# Mutations in a nanobody designed against peptidyl-prolyl cis-trans isomerase C

A glutamine near the end of a helix marked the site on the target, peptidyl-prolyl cis-trans isomerase C, where the nanobody's CDR2 and CDR3 loops converged. All structures were predicted, and all binding outcomes were computed from them rather than measured.

Target sequence: MFGWNKKKKTASARHILVSDREQCEALKAVIEAGADFAEVAKQHSTCPSGKNGGDLGSFRERQMVKEFNDVVFSAELHKVHGPVKTQFGYHLIEITERSTDK

Starting nanobody: QVQLVESGGGSVQAGGSLRLSCAASGKISSDAILGWFRQAPGKEREGVAALNLGYGRTYYADSVKGRFTVSLDNAKNTVYLQMNSLKPEDTALYYCAAIERRYGGGRYYGSYVYWGQGTQVTVSA

A model of the two together, with the target as the first chain:
Amino acid sequence: MFGWNKKKKTASARHILVSDREQCEALKAVIEAGADFAEVAKQHSTCPSGKNGGDLGSFRERQMVKEFNDVVFSAELHKVHGPVKTQFGYHLIEITERSTDK
Amino acid sequence: QVQLVESGGGSVQAGGSLRLSCAASGKISSDAILGWFRQAPGKEREGVAALNLGYGRTYYADSVKGRFTVSLDNAKNTVYLQMNSLKPEDTALYYCAAIERRYGGGRYYGSYVYWGQGTQVTVSA
């Protein structure tokens, strides 16, 4: 039997992953003072995506861990959110596109 | 381990200037972010200005652009914040911080932040 609702929400985001909440807050504050998100990600993110400025590309709803997913599919686009705690550490997240906001 | 000590705070009238200093007591990595932050009573700490040594760039919060300048004197291992055209809204405890990459055994372990204890700036109308 096929699923009756095959539409899935999608989003695009970039993120910075660090292991300490205070570090995450300091990096957020530097970005809010005008530092380039991608440069900070290249310097400080522990995720492999840091090499590409933290870019995660496009993904479907519930493809990421719950805490990350909840922010991406509810929070305001084009703003830096965080610290967001996951099993991987603390994230700064910027949502660049979301299918419900097209 | 790096220790940061701020100085140069004080009281001035609106329109005045102050120069804050942040002396570091250890080697700061060539790719560190050196930043100035402030916290007013009842508010969250906010970023004011930063110098990203890895990219050789400076950044300023919109509220201080054109009035504040961050700089580094490598010979003195000291970061400065020149604050001109001060407003009562600039009243806050000012901190410097160094955000550095941490490595052990050739592996990247994330960022590390060192904070100073702060220096008070009070701007009267």

Numbering ran sequentially along each chain, without an antibody scheme. The site spanned helical target residues from Glu22 to Ala33 and from Glu39 to His44, including that glutamine, Gln43, together with adjoining loops. Each round mutated the best binder so far, termed the reference.

## Round 1: p.Tyr55Phe

Binder Tyr55, in CDR2, lay against target Glu39 and Gln43. It was changed to phenylalanine, with essentially no change in predicted binding. The ring kept both contacts, suggesting that the hydroxyl added little. The starting design remained the reference.

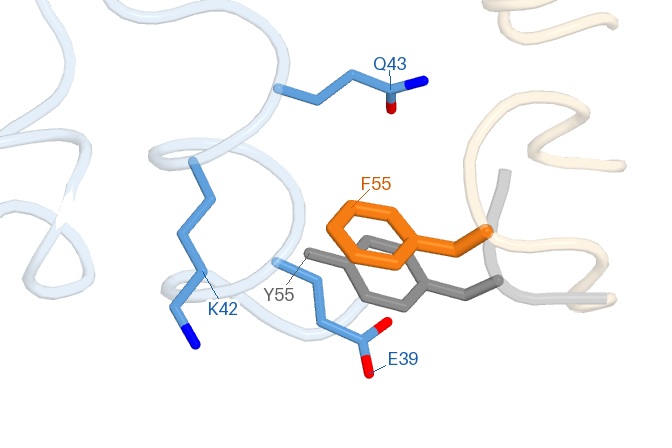
The p.Tyr55Phe site, with the old side chain in gray, the new one in orange and target Glu39, Lys42 and Gln43 in blue. Throughout, dashed lines are the polar contacts of just the one model drawn; the description keeps to bonds found in a majority of the models.

## Round 2: p.Asn52Val

Valine replaced CDR2 Asn52, which hydrogen-bonded to target Gln43. Modelled engagement of the target waned, and asparagine stayed. No reliable pose emerged, although valine's inability to form that side-chain bond offered a plausible cause.

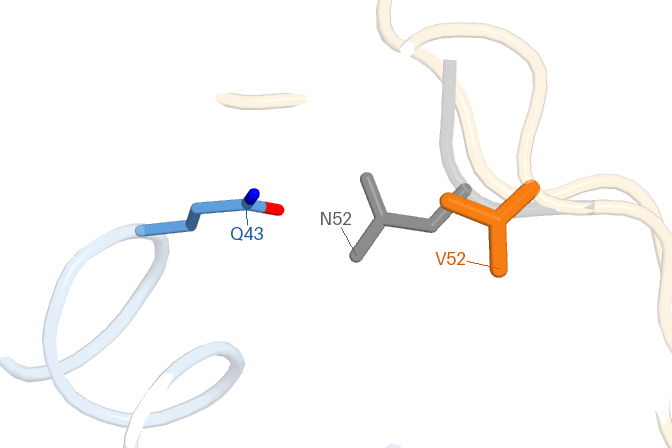
The p.Asn52Val mutation beside target Gln43.

## Round 3: p.Asp31Ser

Asp31 in CDR1, which only grazed target Gln43, became serine. The prediction placed this variant level with the reference, and it was not adopted. Serine brushed target Gln43 and His44, while binder Arg101 and Tyr108 lost packing on target Gln43 and Thr46, respectively. The side chain appeared peripheral.

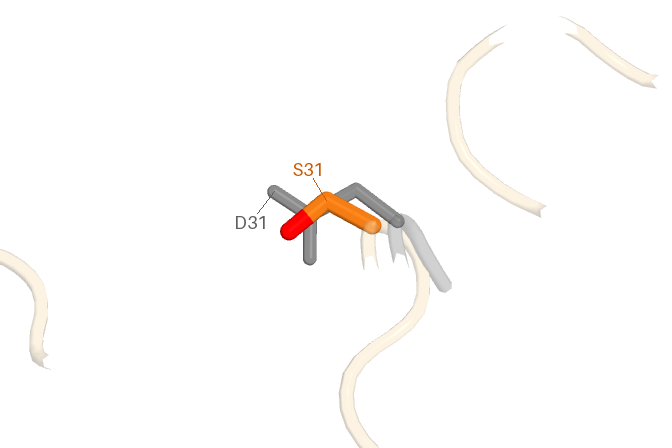
The p.Asp31Ser site, with no target residue near enough to draw.

## Round 4: p.Arg57Ser

Serine replaced CDR2 Arg57, which rested on target Glu39 and formed a salt bridge with it. Expected binding stayed put, as did the reference. Serine scarcely reached Glu39, so the bridge probably brought little net benefit, as is common when water competes for charged groups.

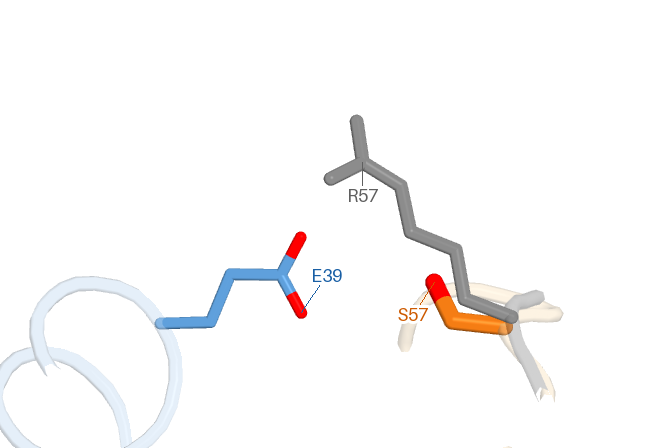
The p.Arg57Ser mutation with target Glu39.

## Round 5: p.Asn52Leu

Binder Asn52, hydrogen-bonded to target Gln43, was changed to leucine. The result was a decline in predicted binding, and the mutation was dropped. The variant could not be placed confidently. Leucine roughly matches asparagine in shape, which pointed to the missing polar amide.

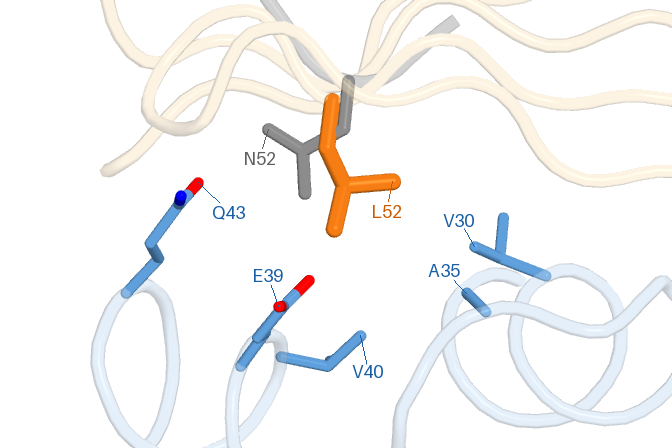
The p.Asn52Leu mutation among target Val30, Ala35, Glu39, Val40 and Gln43.

## Round 6: p.Tyr59Ala

Alanine replaced CDR2 Tyr59, which covered target loop residues Gly34 and Ala35 and hydrogen-bonded to Glu39. Predicted engagement intensified, and this variant became the reference. Alanine retained only the Gly34 contact, but binder Ala50 now met target Val30. Removing the ring may have let CDR2 settle closer.

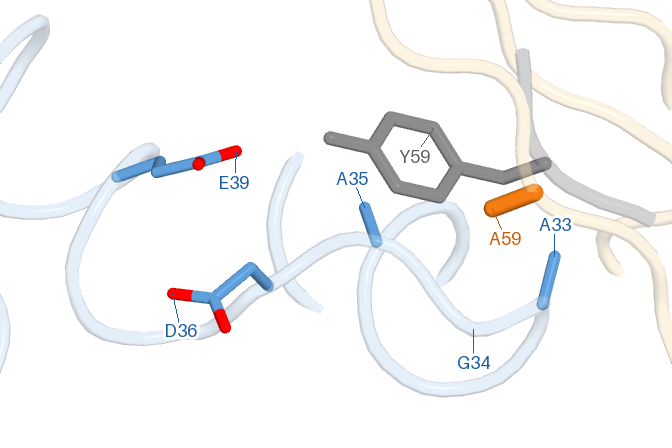
The p.Tyr59Ala mutation beside target Ala33, Gly34, Ala35, Asp36 and Glu39.

## Round 7: p.Ile33Tyr

CDR1 Ile33, which touched target Val30, became tyrosine. Computed binding fell below that of the reference, which was retained. Tyrosine reached target Val30, Ala35, Val40 and His44, but binder Arg57 lost its packing on Glu39. Despite its wider reach, the ring may have disturbed the neighbouring fit.

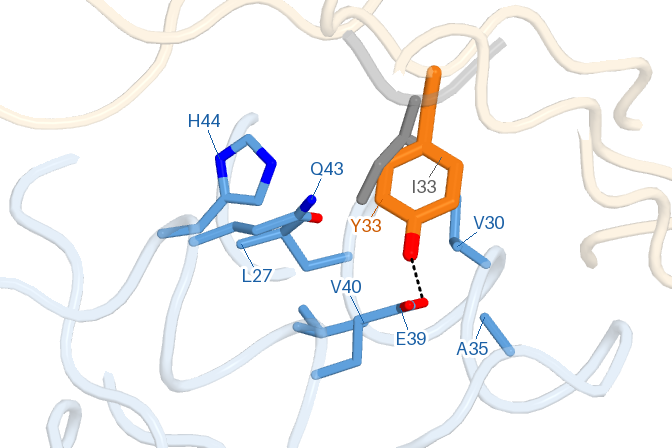
The p.Ile33Tyr mutation amid target residues including Val30, Ala35, Val40 and His44.

## Round 8: p.Tyr55Leu

Leucine replaced binder Tyr55, whose ring leaned on target Glu39 and Gln43. Predicted binding went down, so tyrosine was kept. Leucine touched both residues, but binder Asp31 lost a backbone hydrogen bond to Gln43, and binder Ala50 left target Val30. A branched side chain seemingly supported the pose less well than a flat ring.

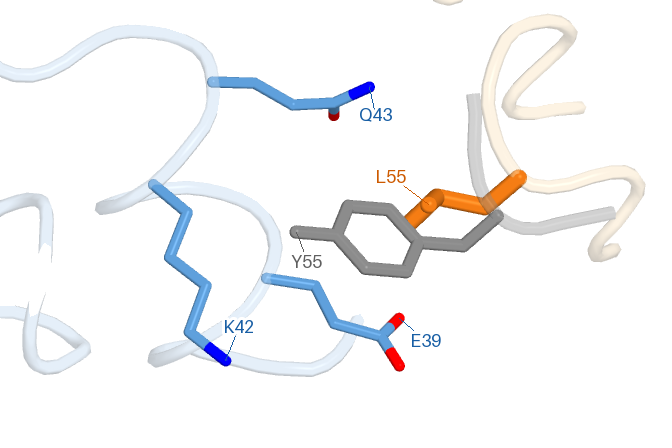
The p.Tyr55Leu mutation with target Glu39, Lys42 and Gln43.

## Round 9: p.Asn52Gln

Binder Asn52 was changed to glutamine, lengthening the side chain that bonded to target Gln43. The outcome was a steep decline in modelled binding, and the reference stood. No dependable pose was available to explain it. Alongside valine and leucine, the result suggested that both polarity and reach mattered.

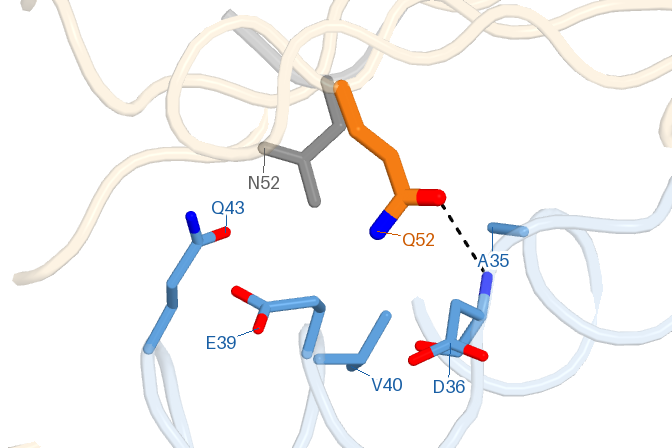
The p.Asn52Gln mutation near target Ala35, Asp36, Glu39, Val40 and Gln43.

## Round 10: p.Arg101Pro

Proline replaced CDR3 Arg101, which lay along target Gln43 and hydrogen-bonded to its backbone. Computed engagement waned sharply, and the mutation was discarded. Proline contacted target His44 instead. It cannot donate a hydrogen bond, and its constrained backbone may also have reshaped the loop.

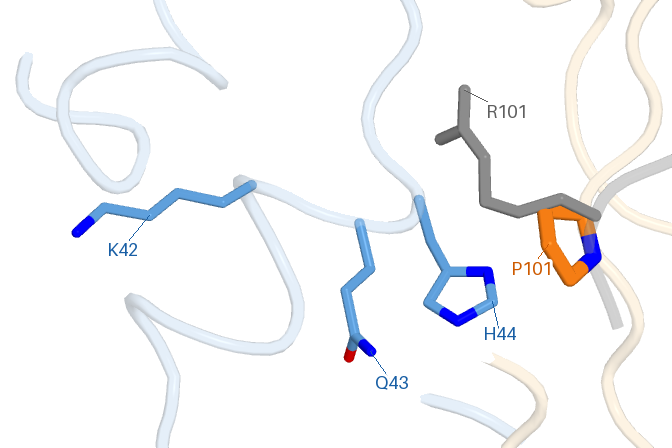
The p.Arg101Pro mutation beside target Lys42, Gln43 and His44.

## Round 11: p.Ala59Lys

Binder Ala59, in contact with target Gly34, became lysine. The prediction ranked it below the reference, so alanine remained. Lysine touched target Gly34 and Ala35, as tyrosine had, while binder Arg101 lost packing on Gln43. Both larger residues trailed alanine, implying a preference for small size.

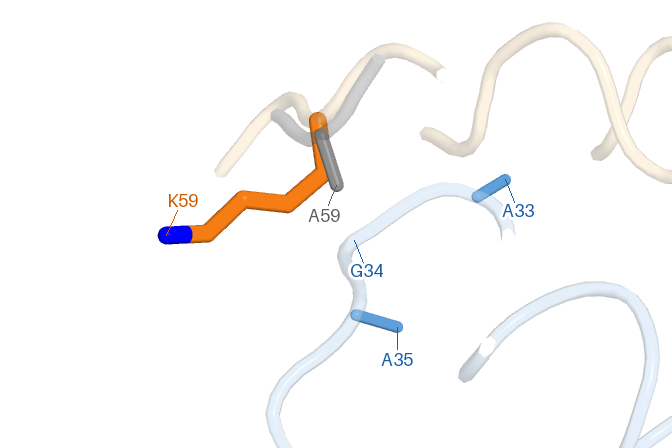
The p.Ala59Lys mutation with target Ala33, Gly34 and Ala35.

## Round 12: p.Tyr55Phe

Phenylalanine again replaced binder Tyr55 against target Glu39 and Gln43, now in the Ala59 background. Expected binding held about steady, and the reference was unchanged. Both contacts persisted, again suggesting a dispensable hydroxyl.

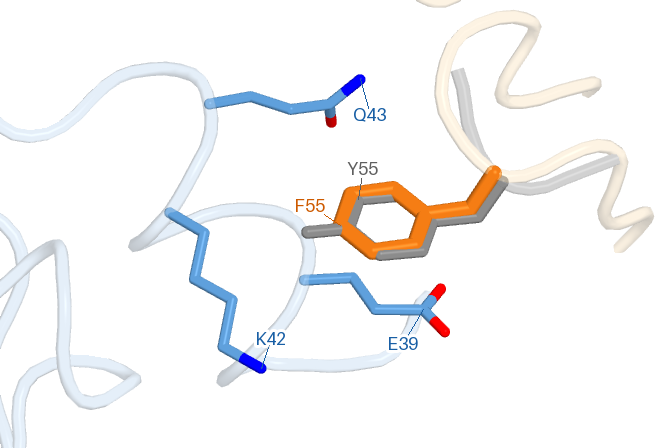
The p.Tyr55Phe mutation alongside target Glu39, Lys42 and Gln43.

## Round 13: p.Tyr55His

Binder Tyr55, spanning target Glu39 and Gln43, was changed to histidine. A large decline in predicted binding followed, and tyrosine stayed. Histidine touched and hydrogen-bonded to Glu39 but left Gln43. Binder Asp31 lost its bond to Gln43, and binder Ala50 and Arg57 lost packing on Val30 and Glu39, respectively. The smaller, more polar ring may have shifted the surrounding interface.

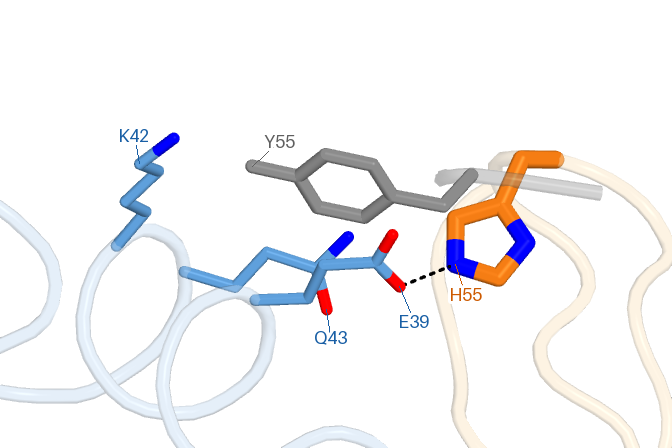
The p.Tyr55His mutation near target Glu39, Lys42 and Gln43.

## Round 14: p.Tyr55Asn

Asparagine replaced binder Tyr55, removing the ring that met target Glu39 and Gln43. Modelled engagement weakened, and the variant was set aside. Asparagine only skimmed Glu39, binder Arg57 lost its packing and salt bridge there, and binder Asp31 lost its bond to Gln43. The series suggested a need for a six-membered aromatic ring.

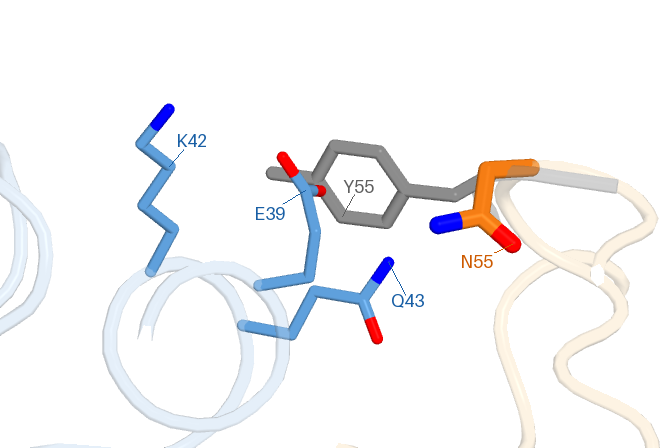
The p.Tyr55Asn mutation with target Glu39, Lys42 and Gln43.

## Round 15: p.Ser111Thr

Threonine replaced CDR3 Ser111, which rested on target Gln23, bonded to it through the binder backbone and hydrogen-bonded to target His44. Computed binding rose far above that of the reference, which this variant succeeded. Threonine preserved those interactions and added packing against His44. Its extra methyl group probably filled a small gap while the hydroxyl stayed bonded.

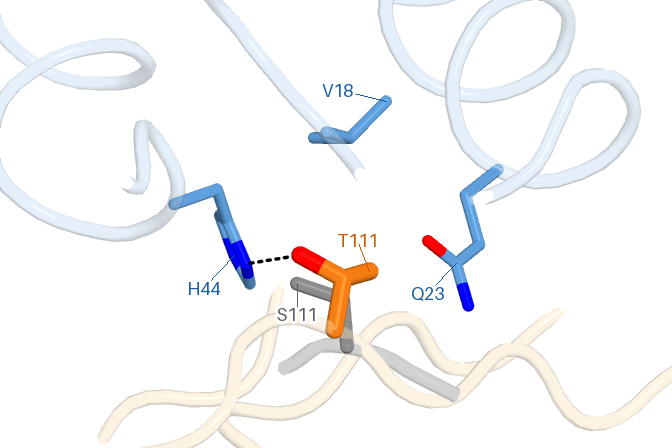
The p.Ser111Thr mutation among target Val18, Gln23 and His44.

## Round 16: p.Thr111Phe

Binder Thr111, nestled against and hydrogen-bonded to target Gln23 and His44, became phenylalanine. Predicted binding dropped steeply, so threonine was retained. The pose was uncertain, but the ring lacked a hydroxyl and was probably too large for the space.

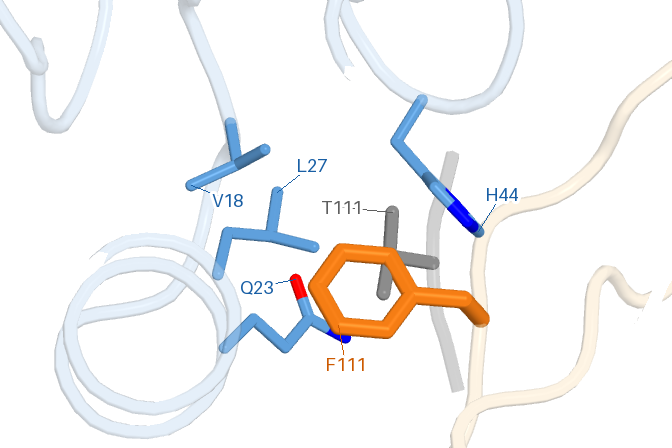
The p.Thr111Phe mutation near target Val18, Gln23, Leu27 and His44.

## Round 17: p.Thr111Leu

Binder Thr111, with the same contacts to target Gln23 and His44, was changed to leucine. The result was a marked decline in expected binding, leaving the reference in place. No trustworthy pose was obtained. As with phenylalanine, hydrophobic bulk apparently could not substitute for a compact hydrogen-bonding residue.

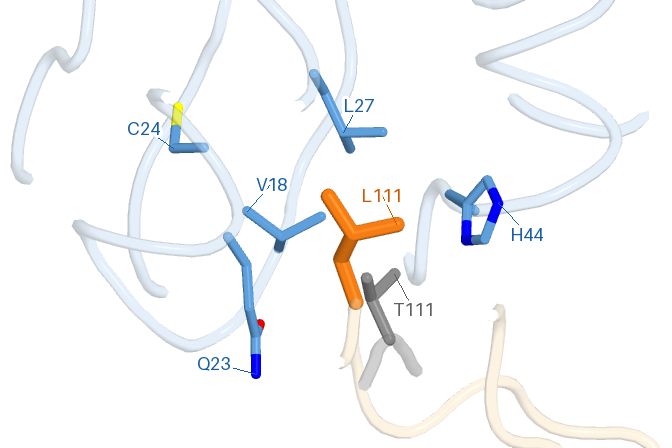
The p.Thr111Leu variant laid onto the earlier design's pose, with target Val18, Gln23, Cys24, Leu27 and His44.

## Round 18: p.Tyr108Phe

Phenylalanine replaced CDR3 Tyr108, which lay on target His44 and hydrogen-bonded to its backbone. Modelled engagement intensified, and the mutation was carried forward. The bond disappeared, but the ring now contacted target Gln43, His44, Ser45 and Thr46. Losing the hydroxyl may have freed it to lie across the helix end.

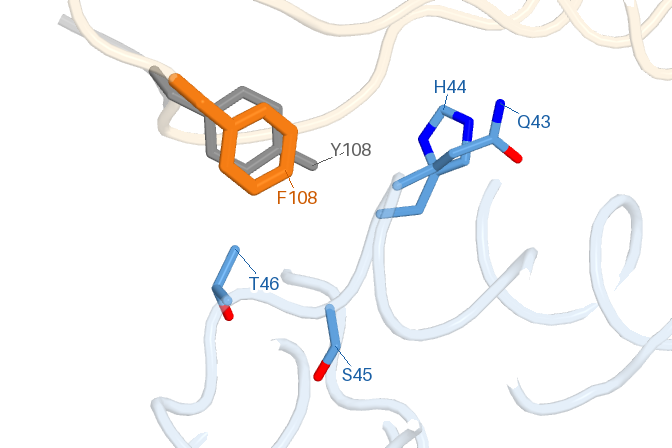
The p.Tyr108Phe mutation beside target Gln43, His44, Ser45 and Thr46.

## The final design and the target's preferences

The best design combined p.Tyr59Ala, p.Ser111Thr and p.Tyr108Phe. Its interface was confidently modelled, and its predicted binding far exceeded that of the starting nanobody.

Final nanobody: QVQLVESGGGSVQAGGSLRLSCAASGKISSDAILGWFRQAPGKEREGVAALNLGYGRTAYADSVKGRFTVSLDNAKNTVYLQMNSLKPEDTALYYCAAIERRYGGGRFYGTYVYWGQGTQVTVSA

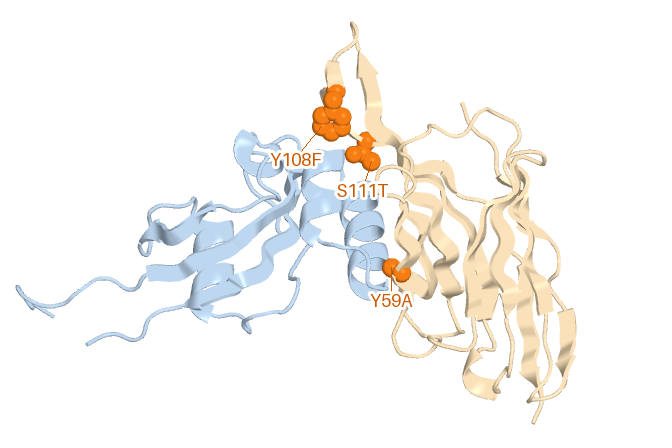
The final complex, with the target in pale blue, the binder in pale orange and side chains differing from the start as orange spheres.

In this model, binder Ile33, Phe37, Ala50 and Ile99 gathered around target Val30, while the backbones of binder Tyr60 and Ala61 hydrogen-bonded to that of target Ala33. Of these binder positions, only Ile33 was varied.

Around target Glu39 and Gln43, the predictions favored a binder with asparagine's short amide at 52, tyrosine or phenylalanine at 55, and arginine over proline at 101. Near target His44, they favored threonine at 111 and phenylalanine at 108, and beside target Gly34, alanine at 59. Binder positions 31 and 57 tolerated serine. The predictions argued against extra bulk at 33, 59 and 111, hydrophobic or longer side chains at 52, and aliphatic or smaller polar ones at 55.